# Antibody Fv variants against an acyl carrier protein

The target is an acyl carrier protein from Alphaproteobacteria.

Target sequence: MDKASVTQELTEIFEDVMDLDEVTLEDGTTANDIEEWDSLSHVRLIIAIERHYGIKFSNAEIESLKQFGDIVALVLTKAA

Starting Fv, numbered sequentially along its heavy (H:) and light (L:) chains: VH: QVQLLESGGGLVQPGRSLRLSCAASGFTLSKSSMHWVRQPPGKGLEWVSGSSRSANTIVYADSVKGRFTISRDSAKNSLHLQMNSLRVEDTALYYCAKYVIKITANLQRRNYFDIWGQGTMVTVSS VL: AIRMTQSPSSLSASVGDRVTITCRASQSVGTILNWYQQKPGKAPNLLIYAASILHSGVPSRFSGSGSGTDFTLTISSLQPEDFATYYCQQAYRTPLTFGGGTKVEIK

The two are predicted to dock like this:
């Protein structure tokens, strides 16, 4: 499982959660950059990612997520 | 071949109801934002209602709010518009349209209607 | 709601003419402004999105420009198939709104 495939899968999950047809996410993209990405949709995003990969994030892990690239890195670590 | 086909229009008296249908083929309707846009005879385009792809966000023009209901039938790959308490000013050709919401790497929004049906005519008169 | 004012409402032109249609928004819509072409008896077709980007398959004689409140559609050399009604539309905020249309007729 590599960064490119996880980035693509996370982008598709993000599009579904945020009701977007297409989004280009970069490592530095934050919730402040995307109007649809708010506190409620962030929770929905985390749940959707957990379901897709069959993993569970701790509260500390969730608090550490500041940007999209952090989510990619965490998934690579926990789903490996 | 991507297509939208509206149906259910007709001639009705004021105060009555109609239900419009829009059948999608060549794409999965549940993956797209979908809208209704109408055009009174000889007049311009007027947006009526929209549904986000999940249907978590549904919006209406003020002129139809409370009278019209947009909905989806995923089993039939179709969009619907329930029109109650119809008025003469609702007389129009009703289009179903696929709406695109796209955000680029530069965080620029690209929102537009890319696919339209041919429309179904609704005439409200006594 | 954001009011879109289109001018002229109609114009007559000859094949080969340069045609300019303007659209003004009552408040800034950034570049989230689209142009559609509609021929009689047909559904609208997307021409331009994001103020200036040509939709796939649209001839290069069509161009769009502008940002904020003032937008222009230009047809550099009018062709017989370009006689139609043109609509601008803001996609910045619901309710989505269209201009009143510009009918381009043969002179």
């Amino acid at each position: 499982m590599d960064k490119a495939s996880v980035t693509q899968e996370l982008t598709e999950i993000f599009e579904d959660v945020m009701d977007l047809d297409e989004v280009t996410l970069e490592d530095g993209t934050t919730a402040n950059d995307i109007e649809e990405w708010d506190s409620l949709s962030h929770v929905r995003l985390i749940i959707a990612i957990e379901r897709h990969y069959g993993i569970k994030f701790s509260n500390a892990e969730i608090e550490s997520l500041k940007q999209f690239g952090d989510i990619v890195a965490l998934v690579l670590t926990k789903a490996a | 071949q991507v297509q939208l086909l509206e149906s259910g229009g007709g001639l009705v008296q004021p105060g009555r109801s109609l239900r419009l249908s829009c059948a999608a083929s060549g794409f999965t309707l549940s993956k797209s934002s979908m809208h209704w846009v109408r055009q009174p005879p000889g007049k311009g385009l007027e947006w009526v209602s929209g549904s986000s792809r999940s249907a978590n966000t549904i919006v209406y023009a003020d002129s139809v709010k409370g009278r019209f209901t947009i909905s989806r039938d995923s089993a039939k790959n179709s969009l619907h518009l329930q029109m109650n308490s119809l008025r003469v000013e609702d007389t129009a050709l009703y289009y179903c349209a696929k709406y695109v919401i796209k955000i680029t790497a530069n965080l620029q929004r690209r929102n537009y209607f890319d696919i339209w049906g041919q429309g179904t005519m609704v005439t409200v008169s006594s | 709601a954001i009011r879109m004012t289109q001018s002229p409402s109609s114009l007559s032109a000859s094949v080969g003419d340069r045609v300019t249609i303007t659209c003004r928004a009552s408040q800034s819509v950034g570049t989230i402004l689209n142009w559609y072409q509609q021929k009689p008896g047909k559904a609208p077709n997307l021409l331009i999105y994001a103020a200036s980007i040509l939709h796939s398959g649209v001839p290069s004689r069509f161009s769009g420009s502008g940002s904020g409140t003032d937008f222009t559609l230009t047809i550099s050399s009018l062709q017989p198939e370009d006689f139609a009604t043109y609509y601008c539309q803001q996609a910045y905020r619901t309710p989505l709104t269209f201009g009143g249309g510009t009918k381009v007729e043969i002179k």

Every structure and binding effect described here is computed rather than measured.

## H:Arg53Leu + H:Ile103Phe

Introduce H:Arg53Leu + H:Ile103Phe and what you get is a steep decline in predicted binding. In the starting design, H:Arg53 of CDR-H2 forms a salt bridge with the target's Asp16, lies against Asp19 and Leu20, and hydrogen-bonds to the Leu20 backbone. H:Ile103 of CDR-H3 nestles against the target's Leu20, Val23 and Ile34 while its backbone pairs with Glu22 and Thr24.

The variant cannot be placed reliably on the target. Leucine cannot make arginine's polar contacts, and phenylalanine may be too bulky, but either could be responsible. The starting design remains the current lead.

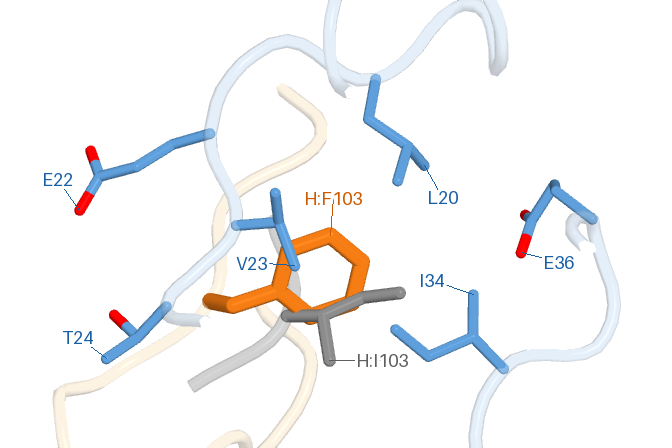
H:Ile103Phe laid onto the earlier pose near Leu20, Val23 and Ile34, with the old side chain gray, the new one orange and target residues blue. Each close-up shows one of several predicted models, with close polar atoms joined by dashes; the description keeps to bonds found in a majority of the models.

## H:Lys102Tyr

When H:Lys102Tyr is introduced, predicted binding falls sharply. This CDR-H3 lysine rests along the target's Glu22 and forms a salt bridge with it. With tyrosine, no trustworthy pose emerges, plausibly because a neutral ring is a poor replacement for a flexible cation facing a carboxylate.

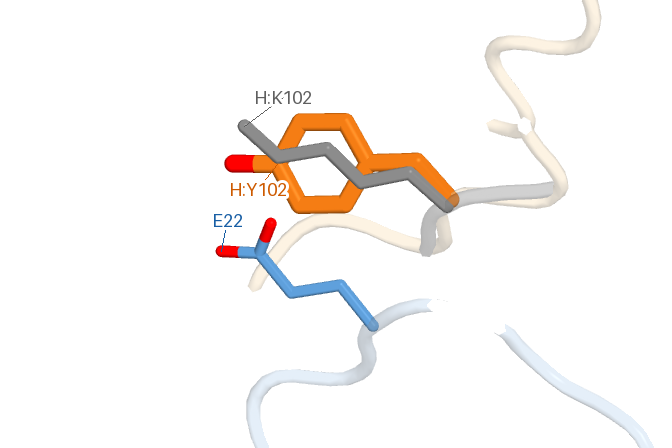
H:Lys102Tyr beside the target's Glu22.

## H:Ala55Gly + H:Val100Ile

In silico, H:Ala55Gly + H:Val100Ile looks like an upgrade. H:Val100 in CDR-H3 only grazes the target's Asp21, whereas isoleucine, one carbon larger, settles against it. Position H:55 in CDR-H2 has no persistent target contact as either residue. The closer fit is an attractive explanation, although glycine could also help by easing the loop's backbone. Both substitutions enter the current lead.

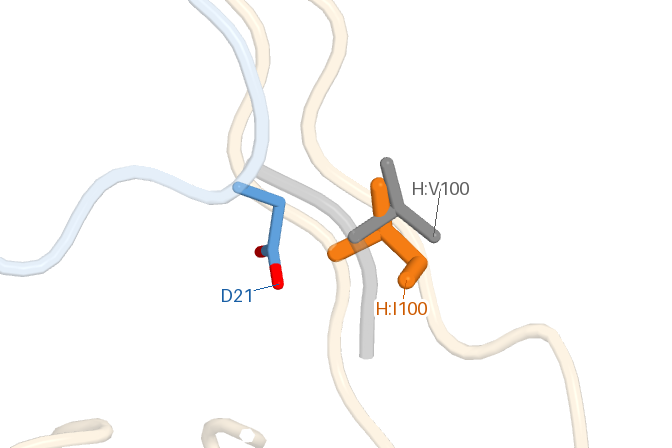
H:Val100Ile beside the target's Asp21.

## L:His55Gln

The predicted consequence of L:His55Gln is essentially unchanged binding. Neither histidine nor glutamine at this CDR-L2 position engages the target consistently, so there is little at the interface to gain or lose. The current lead stays as it is.

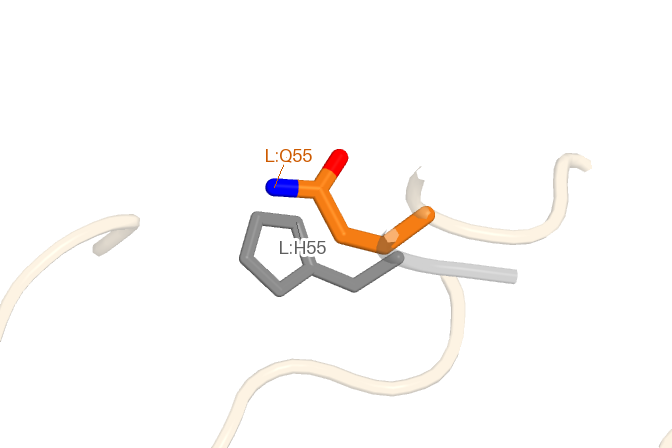
L:His55Gln, with no target residue close enough to draw.

## H:Ser54Val

After H:Ser54Val, the binder is expected to show a large loss in affinity. H:Ser54 in CDR-H2 hydrogen-bonds to the target's Asp19 through both backbone and hydroxyl. Valine keeps the backbone bond but can offer only nonpolar contact in place of the other. H:Arg53 also loses its packing against Leu20, and H:Ile100 against Asp21. The carboxylate seems to need a small donor here, and a branched hydrocarbon may unsettle neighboring contacts too.

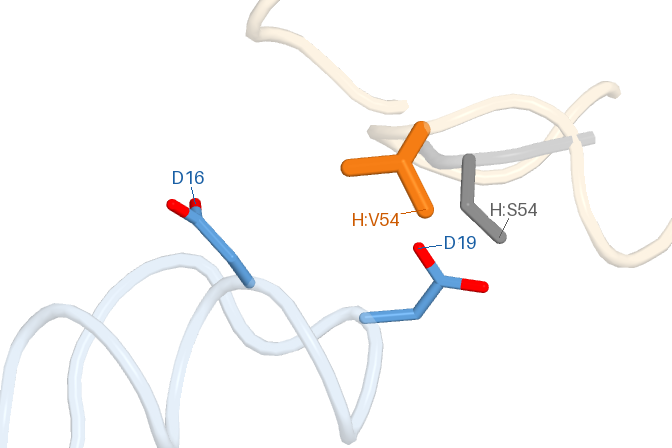
H:Ser54Val with the target's Asp16 and Asp19.

## H:Lys31Arg + L:His55Gln

Introduce H:Lys31Arg + L:His55Gln and the modelled binding improves. H:Lys31 in CDR-H1 just brushes the target's Asp21, while the arginine has no steady partner in this model. L:Gln55 again makes no lasting contact, and H:Ala105 loses its packing against Thr24.

Since L:His55Gln alone was neutral on the same background, the arginine is the likelier contributor, though the contacts do not show why. Both substitutions join the current lead.

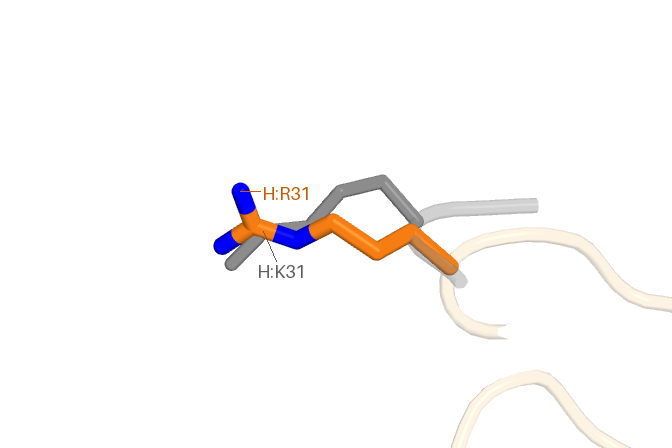
H:Lys31Arg, with no target residue near enough to be shown.

## H:Tyr99Leu

When H:Tyr99Leu goes into the current lead, predicted binding declines. Both residues at this CDR-H3 position make only glancing contact with the target's Asp21. The variant even gains salt bridges from H:Arg53 to Asp21 and L:Arg93 to Glu35, and H:Ala105 returns to Thr24. The contacts therefore do not explain the loss; perhaps tyrosine supports the base of the loop. It is retained.

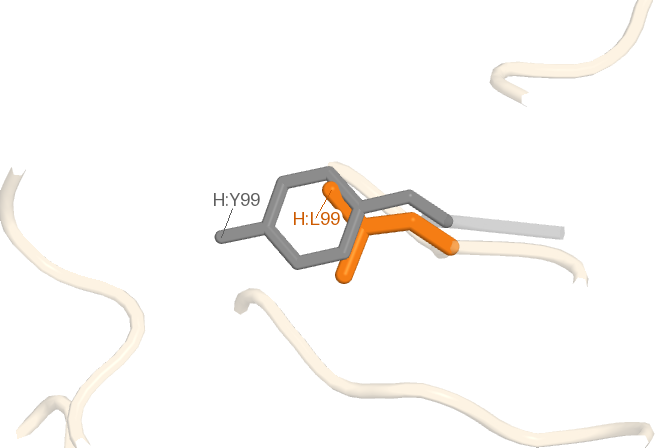
H:Tyr99Leu, with no target residue within drawing range.

## H:Lys102Ile + H:Ile103Val

Computationally, H:Lys102Ile + H:Ile103Val looks like a downgrade. H:Ile102 still lies against the target's Glu22 but cannot form the salt bridge. H:Val103 preserves the backbone pairing and the contacts with Leu20 and Val23, yet falls short of Ile34. H:Ala105 regains Thr24. Lost charge pairing and a less complete hydrophobic fit could each contribute, and neither substitution is kept.

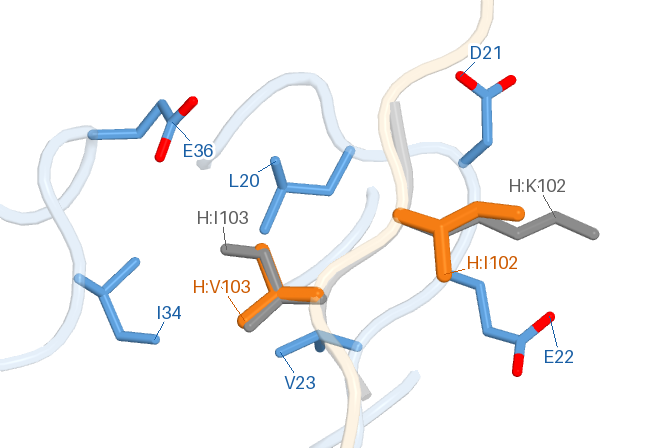
H:Lys102Ile + H:Ile103Val among the target's Leu20, Glu22, Val23 and Ile34.

## H:Thr104Ser + H:Leu107Met

The computed consequence of H:Thr104Ser + H:Leu107Met is weakened binding. In CDR-H3, H:Ser104 skims the target's Thr24 just as threonine did. H:Leu107 rests on Asp33, and methionine extends that contact to Thr29 and Ile34. The broader footprint does not account for the decline. Both replacements remove a branch and may leave the loop more mobile, but that is conjecture. The current lead is unchanged.

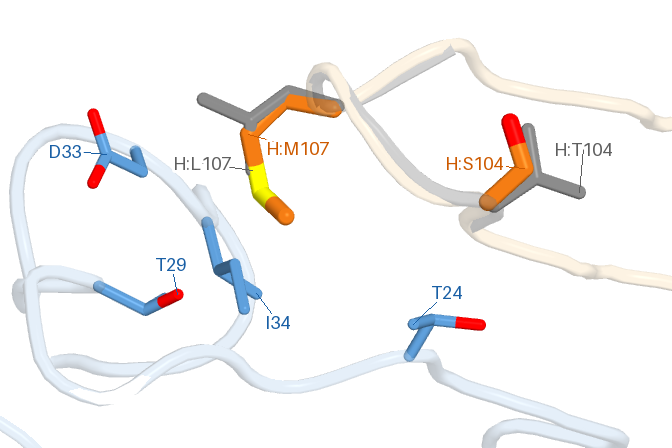
H:Thr104Ser + H:Leu107Met with the target's Thr24, Thr29, Asp33 and Ile34.

## H:Asn56Lys + H:Ile103Leu

After H:Asn56Lys + H:Ile103Leu, predicted affinity drops far below that of the current lead. H:Asn56 in CDR-H2 sits at the edge of contact with the target's Arg44. Lysine gains a hydrogen bond to the Val17 backbone but brings a positive charge close to that arginine. H:Leu103 keeps the backbone pairing, Val23 and Ile34, but loses Leu20.

H:Arg53 also slips off Leu20, and H:Ile100 off Asp21, while H:Ser33 gains a hydrogen bond to Asp21 and H:Ala105 meets Thr24 and Glu26. Charge repulsion and poorer coverage of Leu20 are both credible causes.

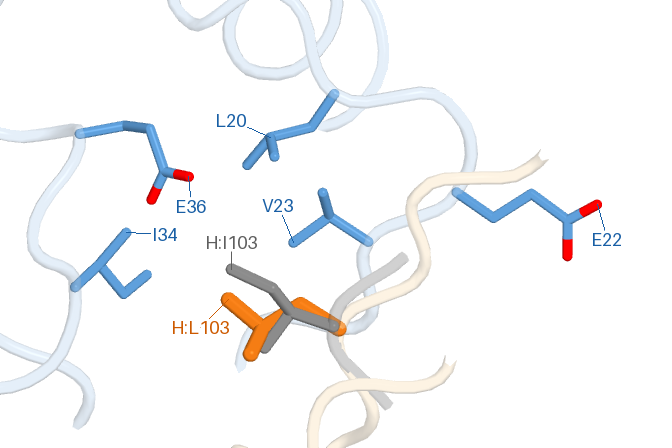
H:Ile103Leu with the target's Leu20, Val23 and Ile34.

## H:Ile100Val + H:Lys102Arg

Introduce H:Ile100Val + H:Lys102Arg and what you get is lower predicted affinity. The contacts offer little explanation: valine here still lies against the target's Asp21, and arginine keeps both the packing and the salt bridge with Glu22. The loss could come from undoing the earlier isoleucine substitution or from the different shape of the guanidinium group. H:Ile100 and H:Lys102 stay.

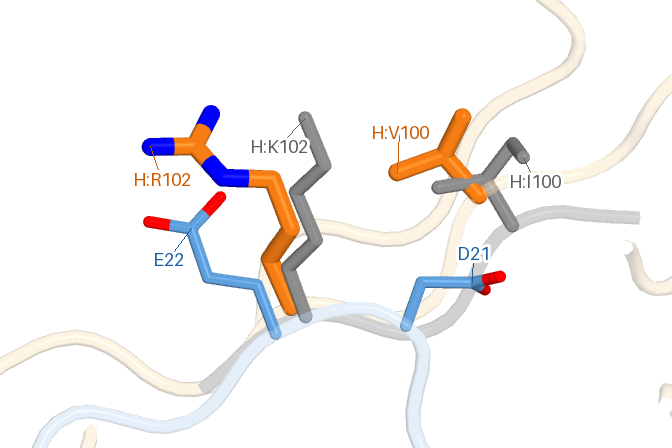
H:Ile100Val + H:Lys102Arg beside the target's Asp21 and Glu22.

## H:Lys102Thr

When H:Lys102Thr is introduced, modelled binding deteriorates badly. Threonine remains in contact with the target's Glu22, but the salt bridge disappears, and renewed contact between H:Ala105 and Thr24 does not compensate. With only one residue changed, this is good evidence that lysine matters here, probably for its charge and reach.

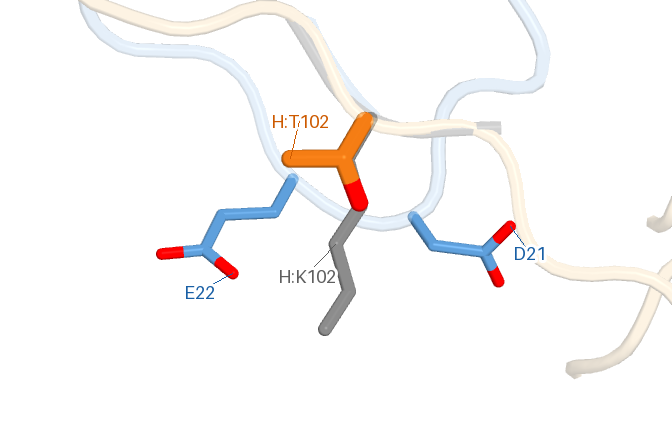
H:Lys102Thr near the target's Asp21 and Glu22.

## H:Arg110Lys

In the calculations, H:Arg110Lys comes out as an upgrade. Neither side chain at this CDR-H3 position holds a contact with the target, and the only interface difference is that H:Ile103 loses its packing against Val23. The gain is thus unexplained by contacts, and may reflect how the loop itself is arranged. H:Lys110 is carried into the current lead.

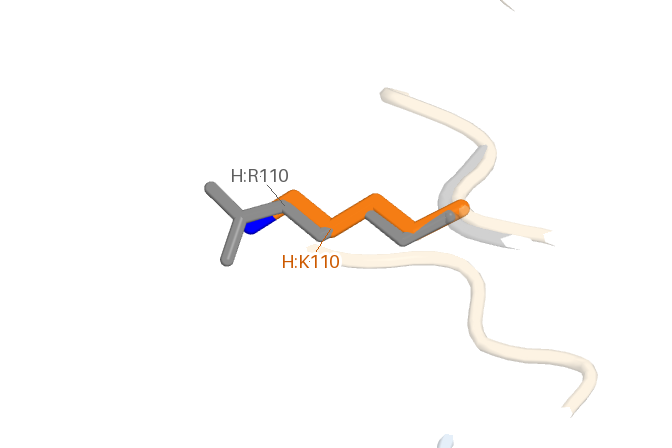
H:Arg110Lys, with no target residue close enough to appear.

## H:Ser54Arg + H:Leu107His

The predicted consequence of H:Ser54Arg + H:Leu107His is much weaker binding. H:Arg54 keeps the backbone bond to the target's Asp19, lies against Asp16 and Asp19, and bonds to the Asp16 backbone, but serine's side-chain bond to Asp19 is gone. H:His107 retains Asp33 and adds Thr29.

H:Asn56 gains packing and a backbone bond with Asp19, and H:Ile101 a backbone bond with Glu22. Meanwhile, H:Arg53 loses its packing against Leu20, H:Ile100 against Asp21 and H:Ile103 against Ile34. The resemblance to H:Ser54Val suggests that a larger residue at H:54 disturbs the fit, though histidine may share the blame.

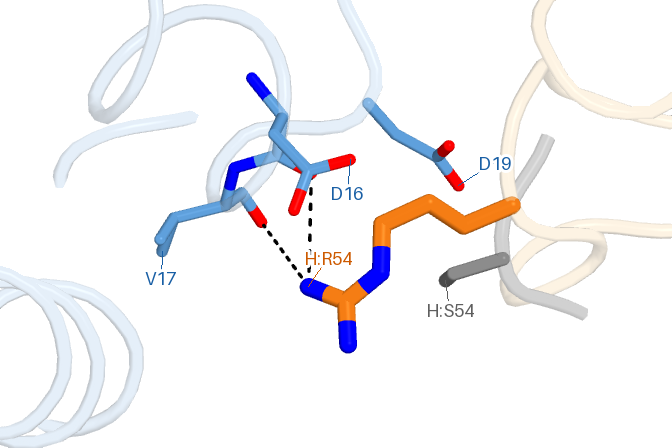
H:Ser54Arg with the target's Asp16, Val17 and Asp19.

## H:Asn56Asp + H:Tyr99His

After H:Asn56Asp + H:Tyr99His, the binder is expected to lose a great deal of affinity. H:Asn56 lightly touches the target's Asp19 and Arg44, whereas aspartate holds on to neither. H:His99 stays marginal to Asp21, like tyrosine. H:Ser52 loses its hydrogen bond and packing with Asp19, although H:Ile103 recovers Val23 and H:Ala105 recovers Thr24. A new carboxylate near Asp19 could repel it, but replacing H:Tyr99 was unfavorable before and may cost something here too.

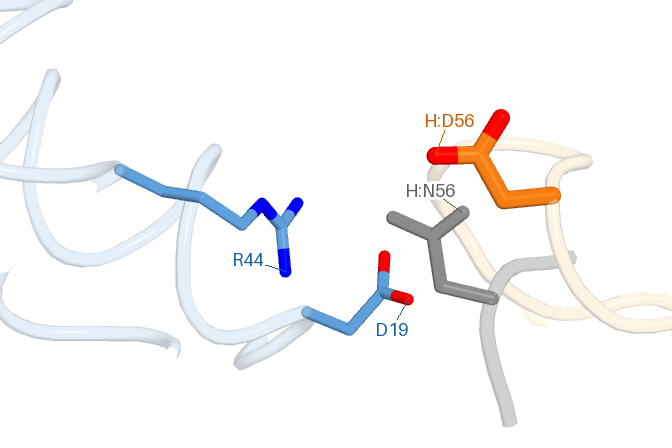
H:Asn56Asp with the target's Asp19 and Arg44.

## H:Lys102Asn + H:Ala105His

Introduce H:Lys102Asn + H:Ala105His and predicted binding falls steeply. Asparagine lies against the target's Glu22 and hydrogen-bonds to its side chain and backbone, but makes no salt bridge. H:His105 in CDR-H3 contacts Thr24 more fully than alanine did. H:Ile103 regains Val23, while H:Arg53 loses its packing against Leu20 and H:Ile100 against Asp21. Neutral hydrogen bonds seem a poor substitute for lysine's charge, although the histidine's effect cannot be separated out. Neither is kept.

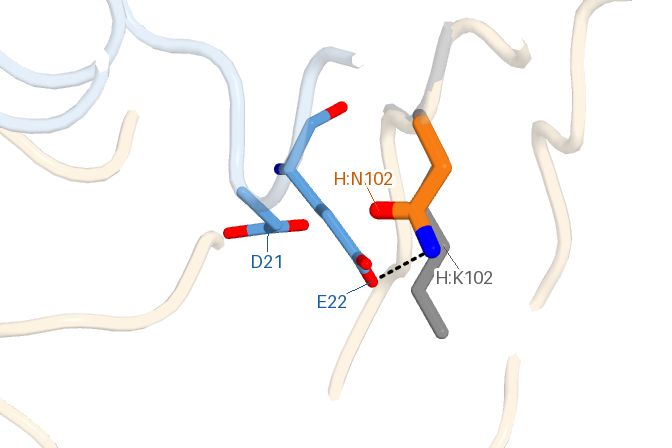
H:Lys102Asn near the target's Asp21 and Glu22.

## The final design

The best design carries H:Lys31Arg + H:Ala55Gly + H:Val100Ile + H:Arg110Lys + L:His55Gln. It is predicted to bind far better than the starting Fv, with a confidently modelled interface in which H:Arg31 now forms a salt bridge with the target's Asp16.

Final sequence: VH: QVQLLESGGGLVQPGRSLRLSCAASGFTLSRSSMHWVRQPPGKGLEWVSGSSRSGNTIVYADSVKGRFTISRDSAKNSLHLQMNSLRVEDTALYYCAKYIIKITANLQRKNYFDIWGQGTMVTVSS VL: AIRMTQSPSSLSASVGDRVTITCRASQSVGTILNWYQQKPGKAPNLLIYAASILQSGVPSRFSGSGSGTDFTLTISSLQPEDFATYYCQQAYRTPLTFGGGTKVEIK

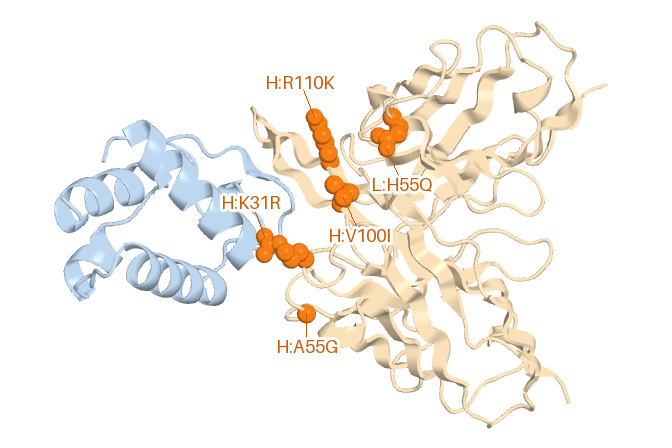
The final complex, with the target pale blue, the binder pale orange and side chains that differ from the start as orange spheres.

## What this target wants from a binder

The predictions favor a heavy-chain interface that meets the target's acidic surface with well-placed cations: H:Arg31 and H:Arg53 at Asp16, H:Lys102 at Glu22 and H:Arg109 at Glu36. Every variant replacing H:Lys102 has lower predicted affinity, including the paired one with arginine. The target's Asp19 loop suits the small hydroxyl side chains of H:Ser52 and H:Ser54, with neutral H:Asn56 nearby.

CDR-H3 pairs its backbone with the target's Asp21 to Thr24 stretch, much like an added strand. Branched aliphatic side chains complete the modelled fit: H:Ile100 against Asp21, H:Ile101 against Leu20, H:Ile103 against Leu20 and Ile34, and H:Leu107 against Asp33. Tyrosine at H:99 and lysine at H:110 are also favored, despite little or no direct contact.

The models argue against a neutral residue at H:102 or added bulk at H:54. They also caution against either charge at H:56 and any reshaping of H:Ile103, though that evidence comes only from paired substitutions. Extra contacts alone are a poor guide, since several variants gain them while predicted binding falls.